# Designing a minibinder against a mycobacterial HxlR-type protein

The target is an HTH hxlR-type domain-containing protein from Mycobacterium, a member of a helix-turn-helix family of DNA-binding proteins. The binder is a helical miniprotein of 64 residues.

The target sequence, which may be one domain of the protein: MTLRGRGADDDASIAHDWCPMERALKEIGTNSALLLLREIFWGARRFDQLARGADITEQMAAIRLKQLVEAGILTKQPYQEPGQRTRYEYVLTSRGRELYPVIVGLIEFGLLLQGDSSRLDLVHGGGCGAKVVSVVQCAQGHVVPLDQTDVRIARKTPNP

The starting binder: SEDDDERAMKKFFKRQKKEYKKKKKEGVSEKEFDKILWKAFKKEFGDKWEEMIDLFLEYFKNFF

The site on the target has a helical part (F47, E58, Q59, A62, I63 and K66) that mixes hydrophobic and polar side chains. The rest comes from strands (K76, R87, Y88 and Y90) and a loop (R85 and T86), and is rich in positive charge.

Every structure here is a computed model of the two proteins together, and every outcome is a prediction, not a measurement. Each trial makes one or two replacements in the parent, the best binder so far, and is compared with it.

## Trial 1: D54L

Q: Binder D54, in helix 3, only grazes target K66 and K76. What happens with leucine there?

A: Predicted affinity is far lower, and the variant cannot be placed reliably on the target. Although the contact is light, the aspartate's negative charge may matter beside two lysines. The starting design remains the parent.

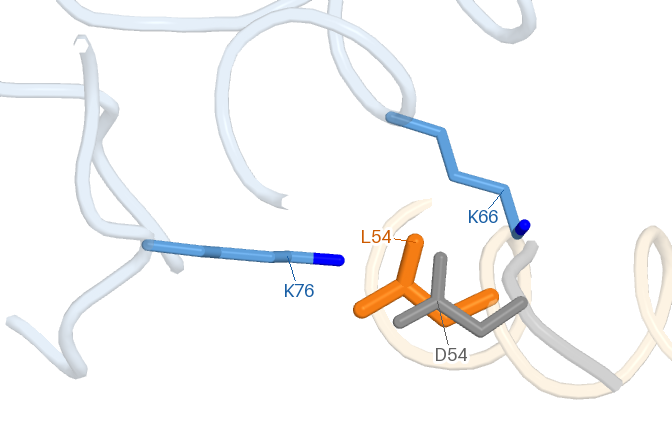
D54L beside target K66 and K76, with the old side chain in gray, the new one in orange and target residues in blue. Dashes in these pictures mark polar contacts in a single prediction; some don't hold up in repeat predictions, and the text doesn't count them.

## Trial 2: L55I

Q: Binder L55, also in helix 3, has no consistent contact with the target. Does switching to its isomer, isoleucine, matter?

A: Predicted affinity is about the same. Isoleucine finds no lasting partner either, which probably explains the indifference. The parent keeps L55.

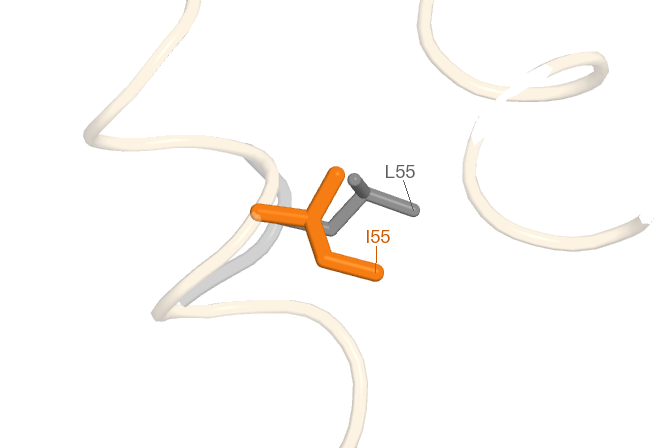
L55I, with no target residue near enough to be drawn.

## Trial 3: L57V

Q: Binder L57, in helix 3, rests against target A62, I63 and K66. How does the shorter valine fare?

A: The variant is predicted to bind more tightly and becomes the parent. Valine keeps the same partners, while binder D34, E50 and I53 gain packing against target Q59, R87 and A62, respectively. A smaller hydrophobic side chain may let the surrounding surfaces settle closer together.

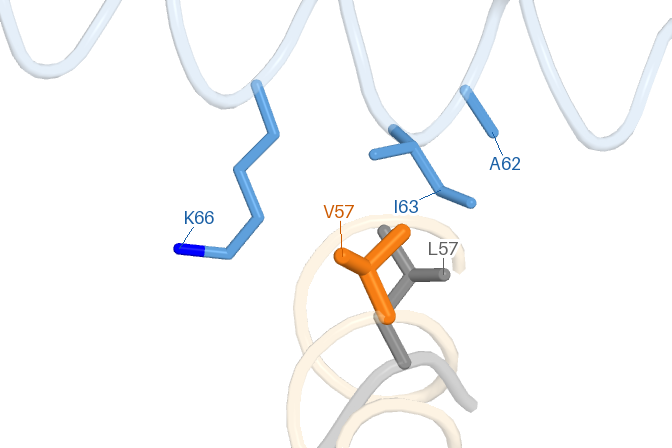
L57V with target A62, I63 and K66.

## Trial 4: D54W and V57W

Q: Binder D54 now lies against target K66 and forms a salt bridge with K76, while binder V57 meets target A62, I63 and K66. What if both become tryptophan?

A: The pair is strongly disfavored by the calculation, and no dependable complex emerges. Two large rings may crowd the interface, and the charge that paired with target K76 is gone. This trial cannot separate those effects.

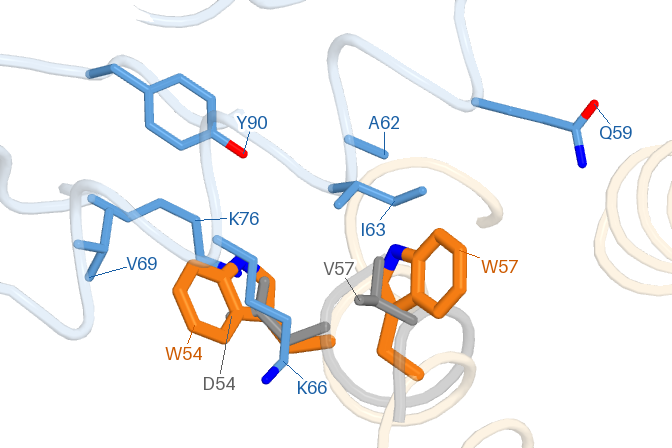
D54W and V57W among target residues including A62, I63, K66 and K76.

## Trial 5: W38F and V57E

Q: Binder W38, in helix 2, touches target F47, E58, Q59 and A62 and hydrogen-bonds to that glutamate. What if it becomes phenylalanine while binder V57, against target A62, I63 and K66, becomes glutamate?

A: This is a far poorer predicted binder, with no trustworthy docked arrangement. Phenylalanine lacks tryptophan's hydrogen-bonding NH, and glutamate brings a charge to a largely hydrophobic contact. Either replacement, or both, could be responsible.

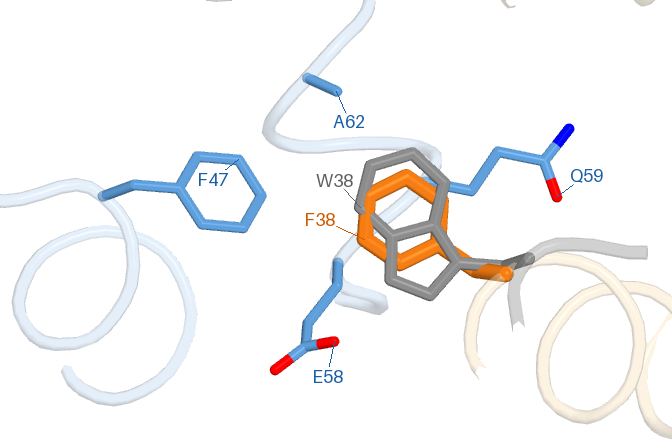
W38F with target F47, E58, Q59 and A62.

## Trial 6: I53L and F60Y

Q: In binder helix 3, I53 contacts target F47 and A62, and F60 contacts target Q59 and I63. What do leucine and tyrosine do in their places?

A: The modelled interface improves, and both replacements pass into the parent. Each keeps its predecessor's partners. Target Q59 gains a backbone hydrogen bond with binder D34 and packing from binder F56. Meanwhile, binder W38 loses touch with target A62, and target E58 loses its hydrogen bond to W38 and its salt bridge to binder K42. This mixed exchange does not clearly explain the gain, and neither replacement can be credited alone.

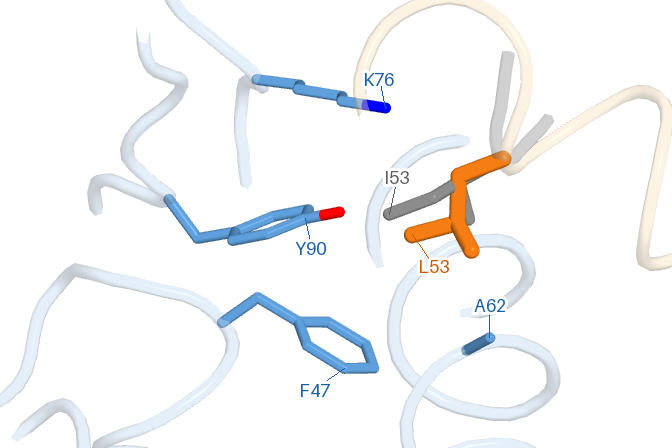
I53L with target F47, A62, K76 and Y90.

## Trial 7: F56Q

Q: Binder F56, in helix 3, leans on target Q59. What happens when glutamine replaces the ring?

A: Predicted affinity is higher, making this the new parent. Q56 hydrogen-bonds to target Q59, which gives up its bond to binder D34. Binder W38 and K42 recover the contacts lost in trial 6. An amide probably suits the target's glutamine better than a ring does, since it can both donate and accept hydrogen bonds.

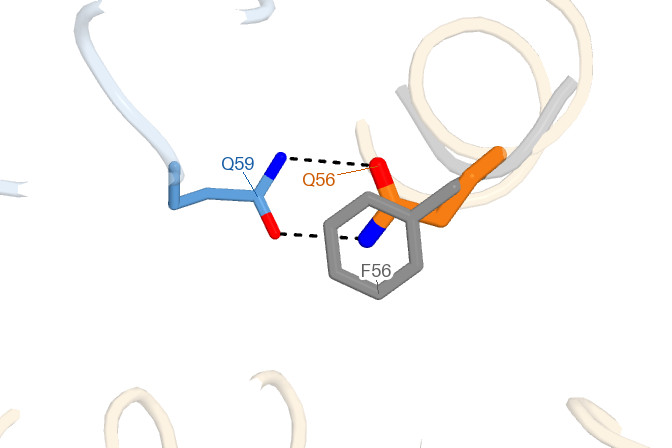
F56Q with target Q59.

## Trial 8: L53E

Q: Binder L53 sits against target F47 and A62. How does glutamate fare there?

A: The variant is predicted to bind far more weakly, and its position on the target is uncertain. The likely cost is stripping water from a carboxylate to set it against two nonpolar side chains. L53 stays.

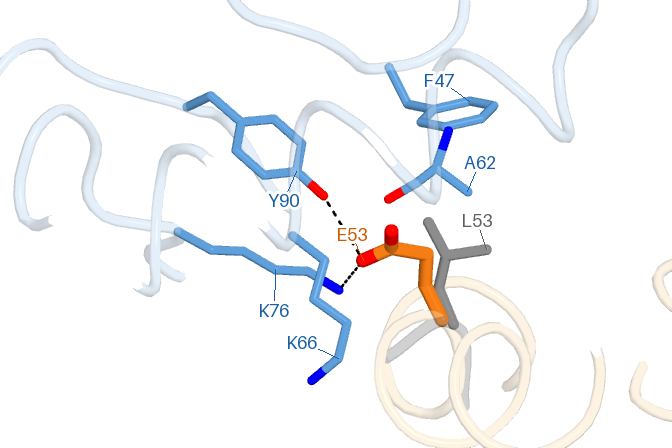
L53E with target F47, A62, K66, K76 and Y90.

## Trial 9: E51M

Q: Binder E51, in helix 3, lies against target Y88. What does the uncharged methionine change?

A: The calculation has no real preference, so E51 stays. Methionine only brushes the tyrosine, suggesting that this contact contributes little.

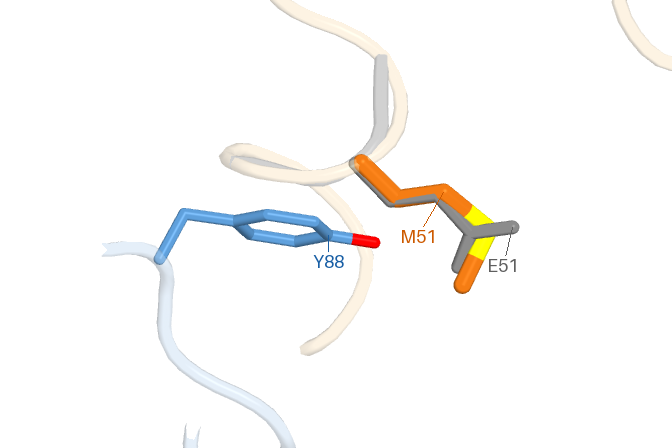
E51M with target Y88.

## Trial 10: W49Q and Y60N

Q: In binder helix 3, W49 contacts target F47, and Y60 contacts target Q59 and I63. What if they become glutamine and asparagine?

A: The modelled interface deteriorates sharply. Q49 makes no persistent contact, and N60 hardly reaches target Q59. Binder W38 also loses target F47, and binder L53 loses target A62. New hydrogen bonds from binder D34 and E50 apparently cannot make up for the missing aromatic packing, though each replacement's share is unknown.

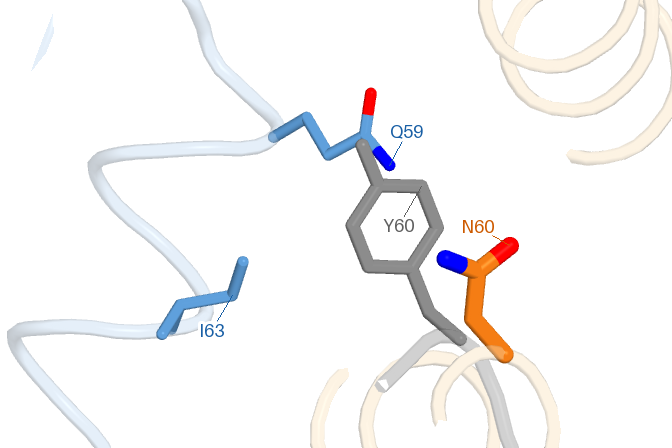
Y60N with target Q59 and I63.

## Trial 11: W49F and E50K

Q: Binder W49 touches target F47, while its helix neighbor E50 forms a salt bridge with target R85 and lies along R87 and Y88. What happens with phenylalanine at 49 and lysine at 50?

A: Predicted affinity is much lower, and the model settles on no convincing complex. Repulsion between lysine and the target's arginines is a plausible cause, but the smaller ring may contribute too.

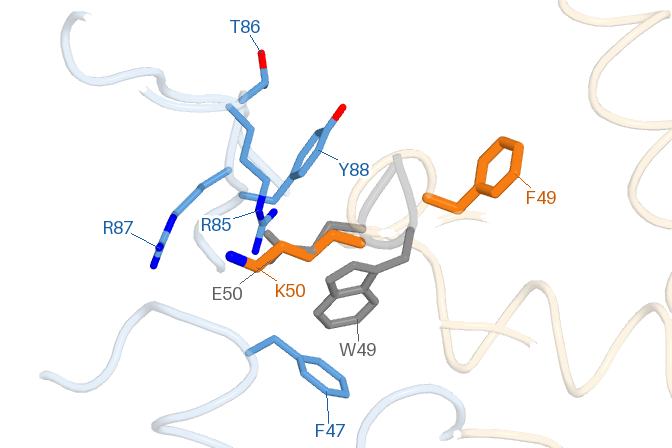
W49F and E50K laid onto the parent's pose, with target F47, R85, T86, R87 and Y88.

## Trial 12: D47S

Q: Binder D47, in the loop before helix 3, rests against target R85. Does serine make a difference?

A: Predicted binding is essentially unchanged, and the parent keeps D47. Serine makes the same contact, so a negative charge seems unnecessary here.

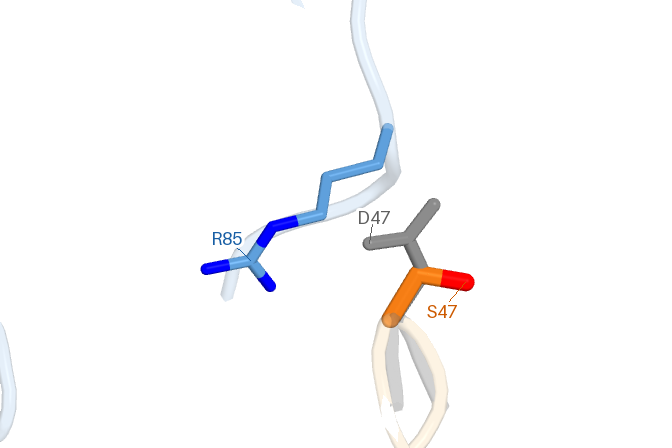
D47S with target R85.

## Trial 13: V57Y

Q: Binder V57 fits against target A62, I63 and K66. How does tyrosine compare?

A: It gives a much poorer predicted binder. Tyrosine still reaches target I63 and K66 but loses A62. Binder E50 loses its salt bridge to target R85, and the binder's own E58 stops packing against target K66. The ring probably props the helix away, consistent with valine having been favored over the larger leucine.

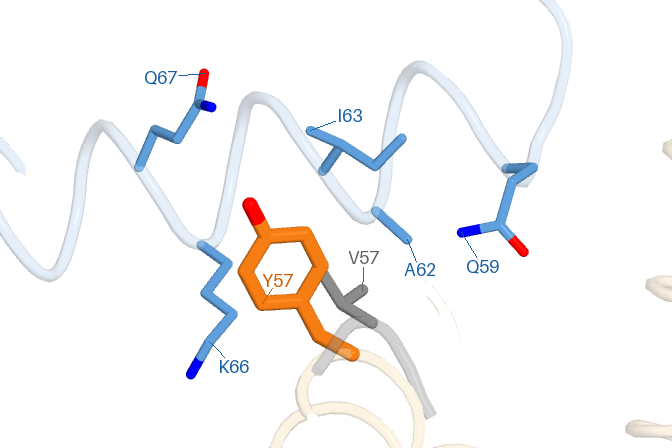
V57Y with target Q59, A62, I63, K66 and Q67.

## Trial 14: D47T

Q: What if binder D47, the loop residue against target R85, becomes threonine?

A: Predicted affinity stays about level, and the parent is unchanged. Threonine keeps the contact, as serine does, so this position appears to accept various small polar side chains.

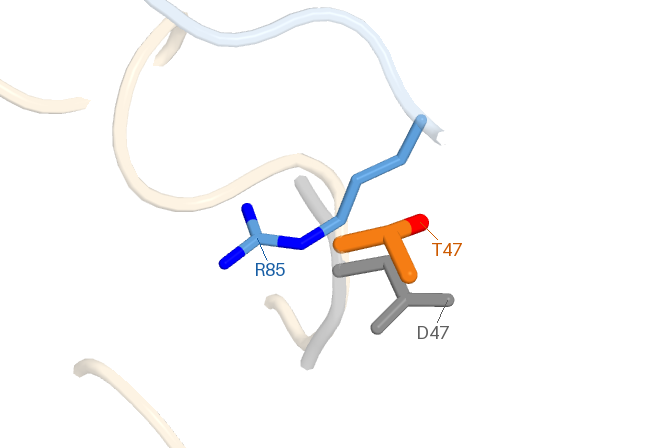
D47T with target R85.

## Trial 15: W38S

Q: Binder W38 spans target F47, E58, Q59 and A62, with a hydrogen bond to the glutamate. What does serine do there?

A: The variant is predicted to bind more weakly. Serine touches target E58 and hydrogen-bonds to target Q59, but no longer reaches F47 or A62. Binder L53 and E58 also lose their packing against target A62 and K66, respectively. The new hydrogen bond probably cannot replace the ring's broad surface.

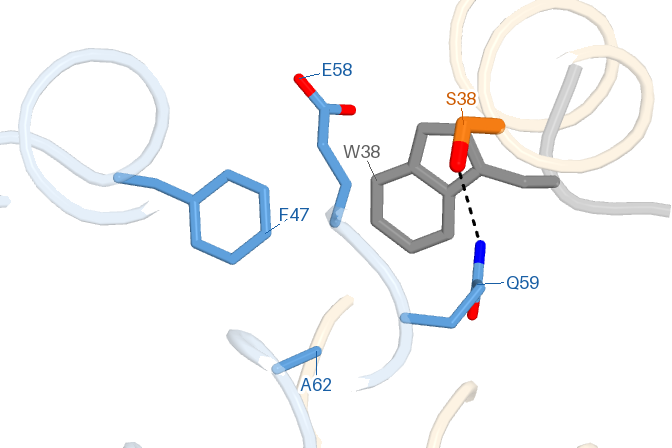
W38S with target F47, E58, Q59 and A62.

## Trial 16: W38Y

Q: How does tyrosine, another aromatic hydrogen-bond donor, compare with binder W38 against target F47, E58, Q59 and A62?

A: It is disfavored by the calculation. Tyrosine still meets target F47 and E58, but the hydrogen bond and the contacts with Q59 and A62 disappear, as does the salt bridge from binder K42 to target E58. Tryptophan's size and the placement of its NH may both matter.

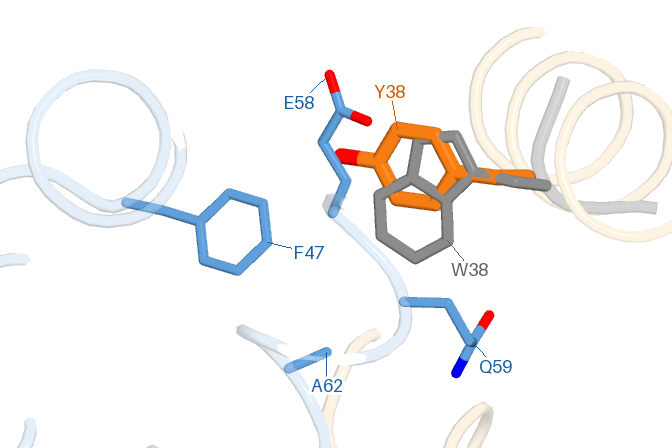
W38Y with target F47, E58, Q59 and A62.

## Trial 17: W49F and E50A

Q: Binder W49 meets target F47, and binder E50 pairs with target R85 while touching R87 and Y88. What if they become phenylalanine and alanine?

A: Predicted affinity is far lower. F49 still contacts target F47, but A50 only skims target K76 and Y88. Binder L53 loses target A62, although binder D47 gains a backbone hydrogen bond with target R85. Shrinking two neighbors may leave too little packing, but neither replacement is isolated.

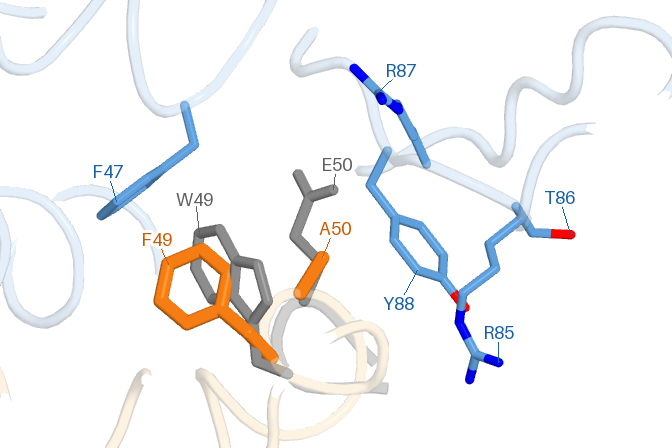
W49F and E50A with target F47, R85, T86, R87 and Y88.

## Trial 18: W49F and Q56F

Q: Binder W49 lies against target F47, and binder Q56 hydrogen-bonds to target Q59. What happens with phenylalanine at both?

A: The modelled interface deteriorates greatly. F49 keeps its partner, but F56 scarcely meets target Q59. Binder E50 loses target R85 and Y88 and sits near the like-charged target D48, while binder L53 loses target A62. Undoing trial 7 probably explains part of the drop. Every variant with W49F fares badly, which casts suspicion on it, but each carries a second replacement.

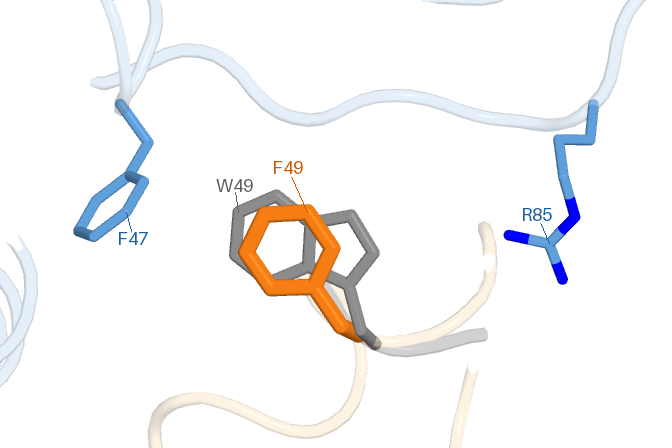
W49F with target F47 and R85.

## Trial 19: E50M

Q: Binder E50 has its salt bridge to target R85 and its contacts with R87 and Y88. What does methionine alone do?

A: Predicted affinity is about the same, so E50 stays. Methionine nestles against target F47 and Y88 and makes a backbone hydrogen bond with target K76. Binder E51 gains a hydrogen bond to target Y88, while binder D54 loses its salt bridge to target K76. The new contacts may offset the lost charge pairs.

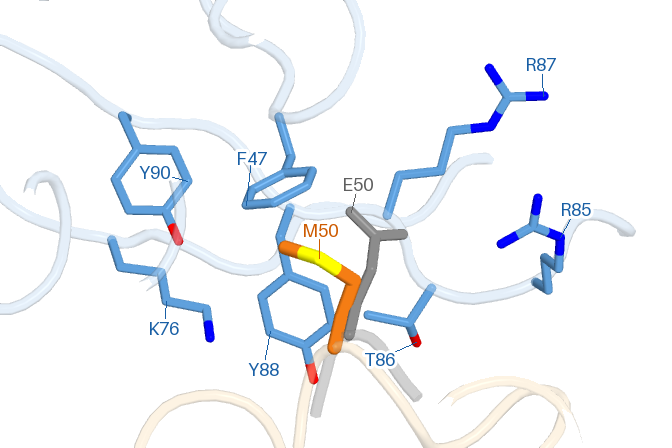
E50M among target residues including F47, K76, R85 and Y88.

## The resulting design

The best design overall is the parent from trial 7: SEDDDERAMKKFFKRQKKEYKKKKKEGVSEKEFDKILWKAFKKEFGDKWEEMLDLQVEYYKNFF

It carries I53L, F56Q, L57V and F60Y, all in helix 3. It is a far better predicted binder than the starting design, and its interface is modelled with confidence.

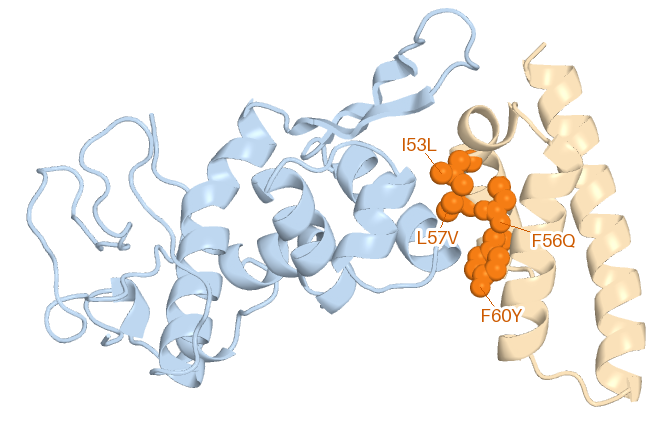
The whole final complex, with the target in pale blue, the binder in pale orange and the side chains that differ from the start as orange spheres.

## What this target wants from a binder

The predictions favor a closely fitted hydrophobic core over target F47, A62 and I63. At binder position 57, the small valine is preferred to leucine and strongly preferred to tyrosine. Position 53 suits leucine or isoleucine. At 38, tryptophan beats serine and tyrosine, probably because it combines broad packing with a hydrogen bond to target E58. Aromatic side chains, tryptophan at 49 and tyrosine at 60, also look worth keeping, though that evidence comes only from paired replacements.

Around this core, the predictions favor polar partners: glutamine at binder position 56 for target Q59, and aspartate at 54 near target K66 and K76. Binder position 50 accepts glutamate or methionine, and positions 47, 51 and 55 tolerate the replacements tried.

The calculations argue against bulk at binder position 57, a negative charge at 53, leucine at 54 and a smaller side chain at 38. Less certainly, they also argue against shrinking the rings at 49 and 60, or placing lysine or alanine at 50.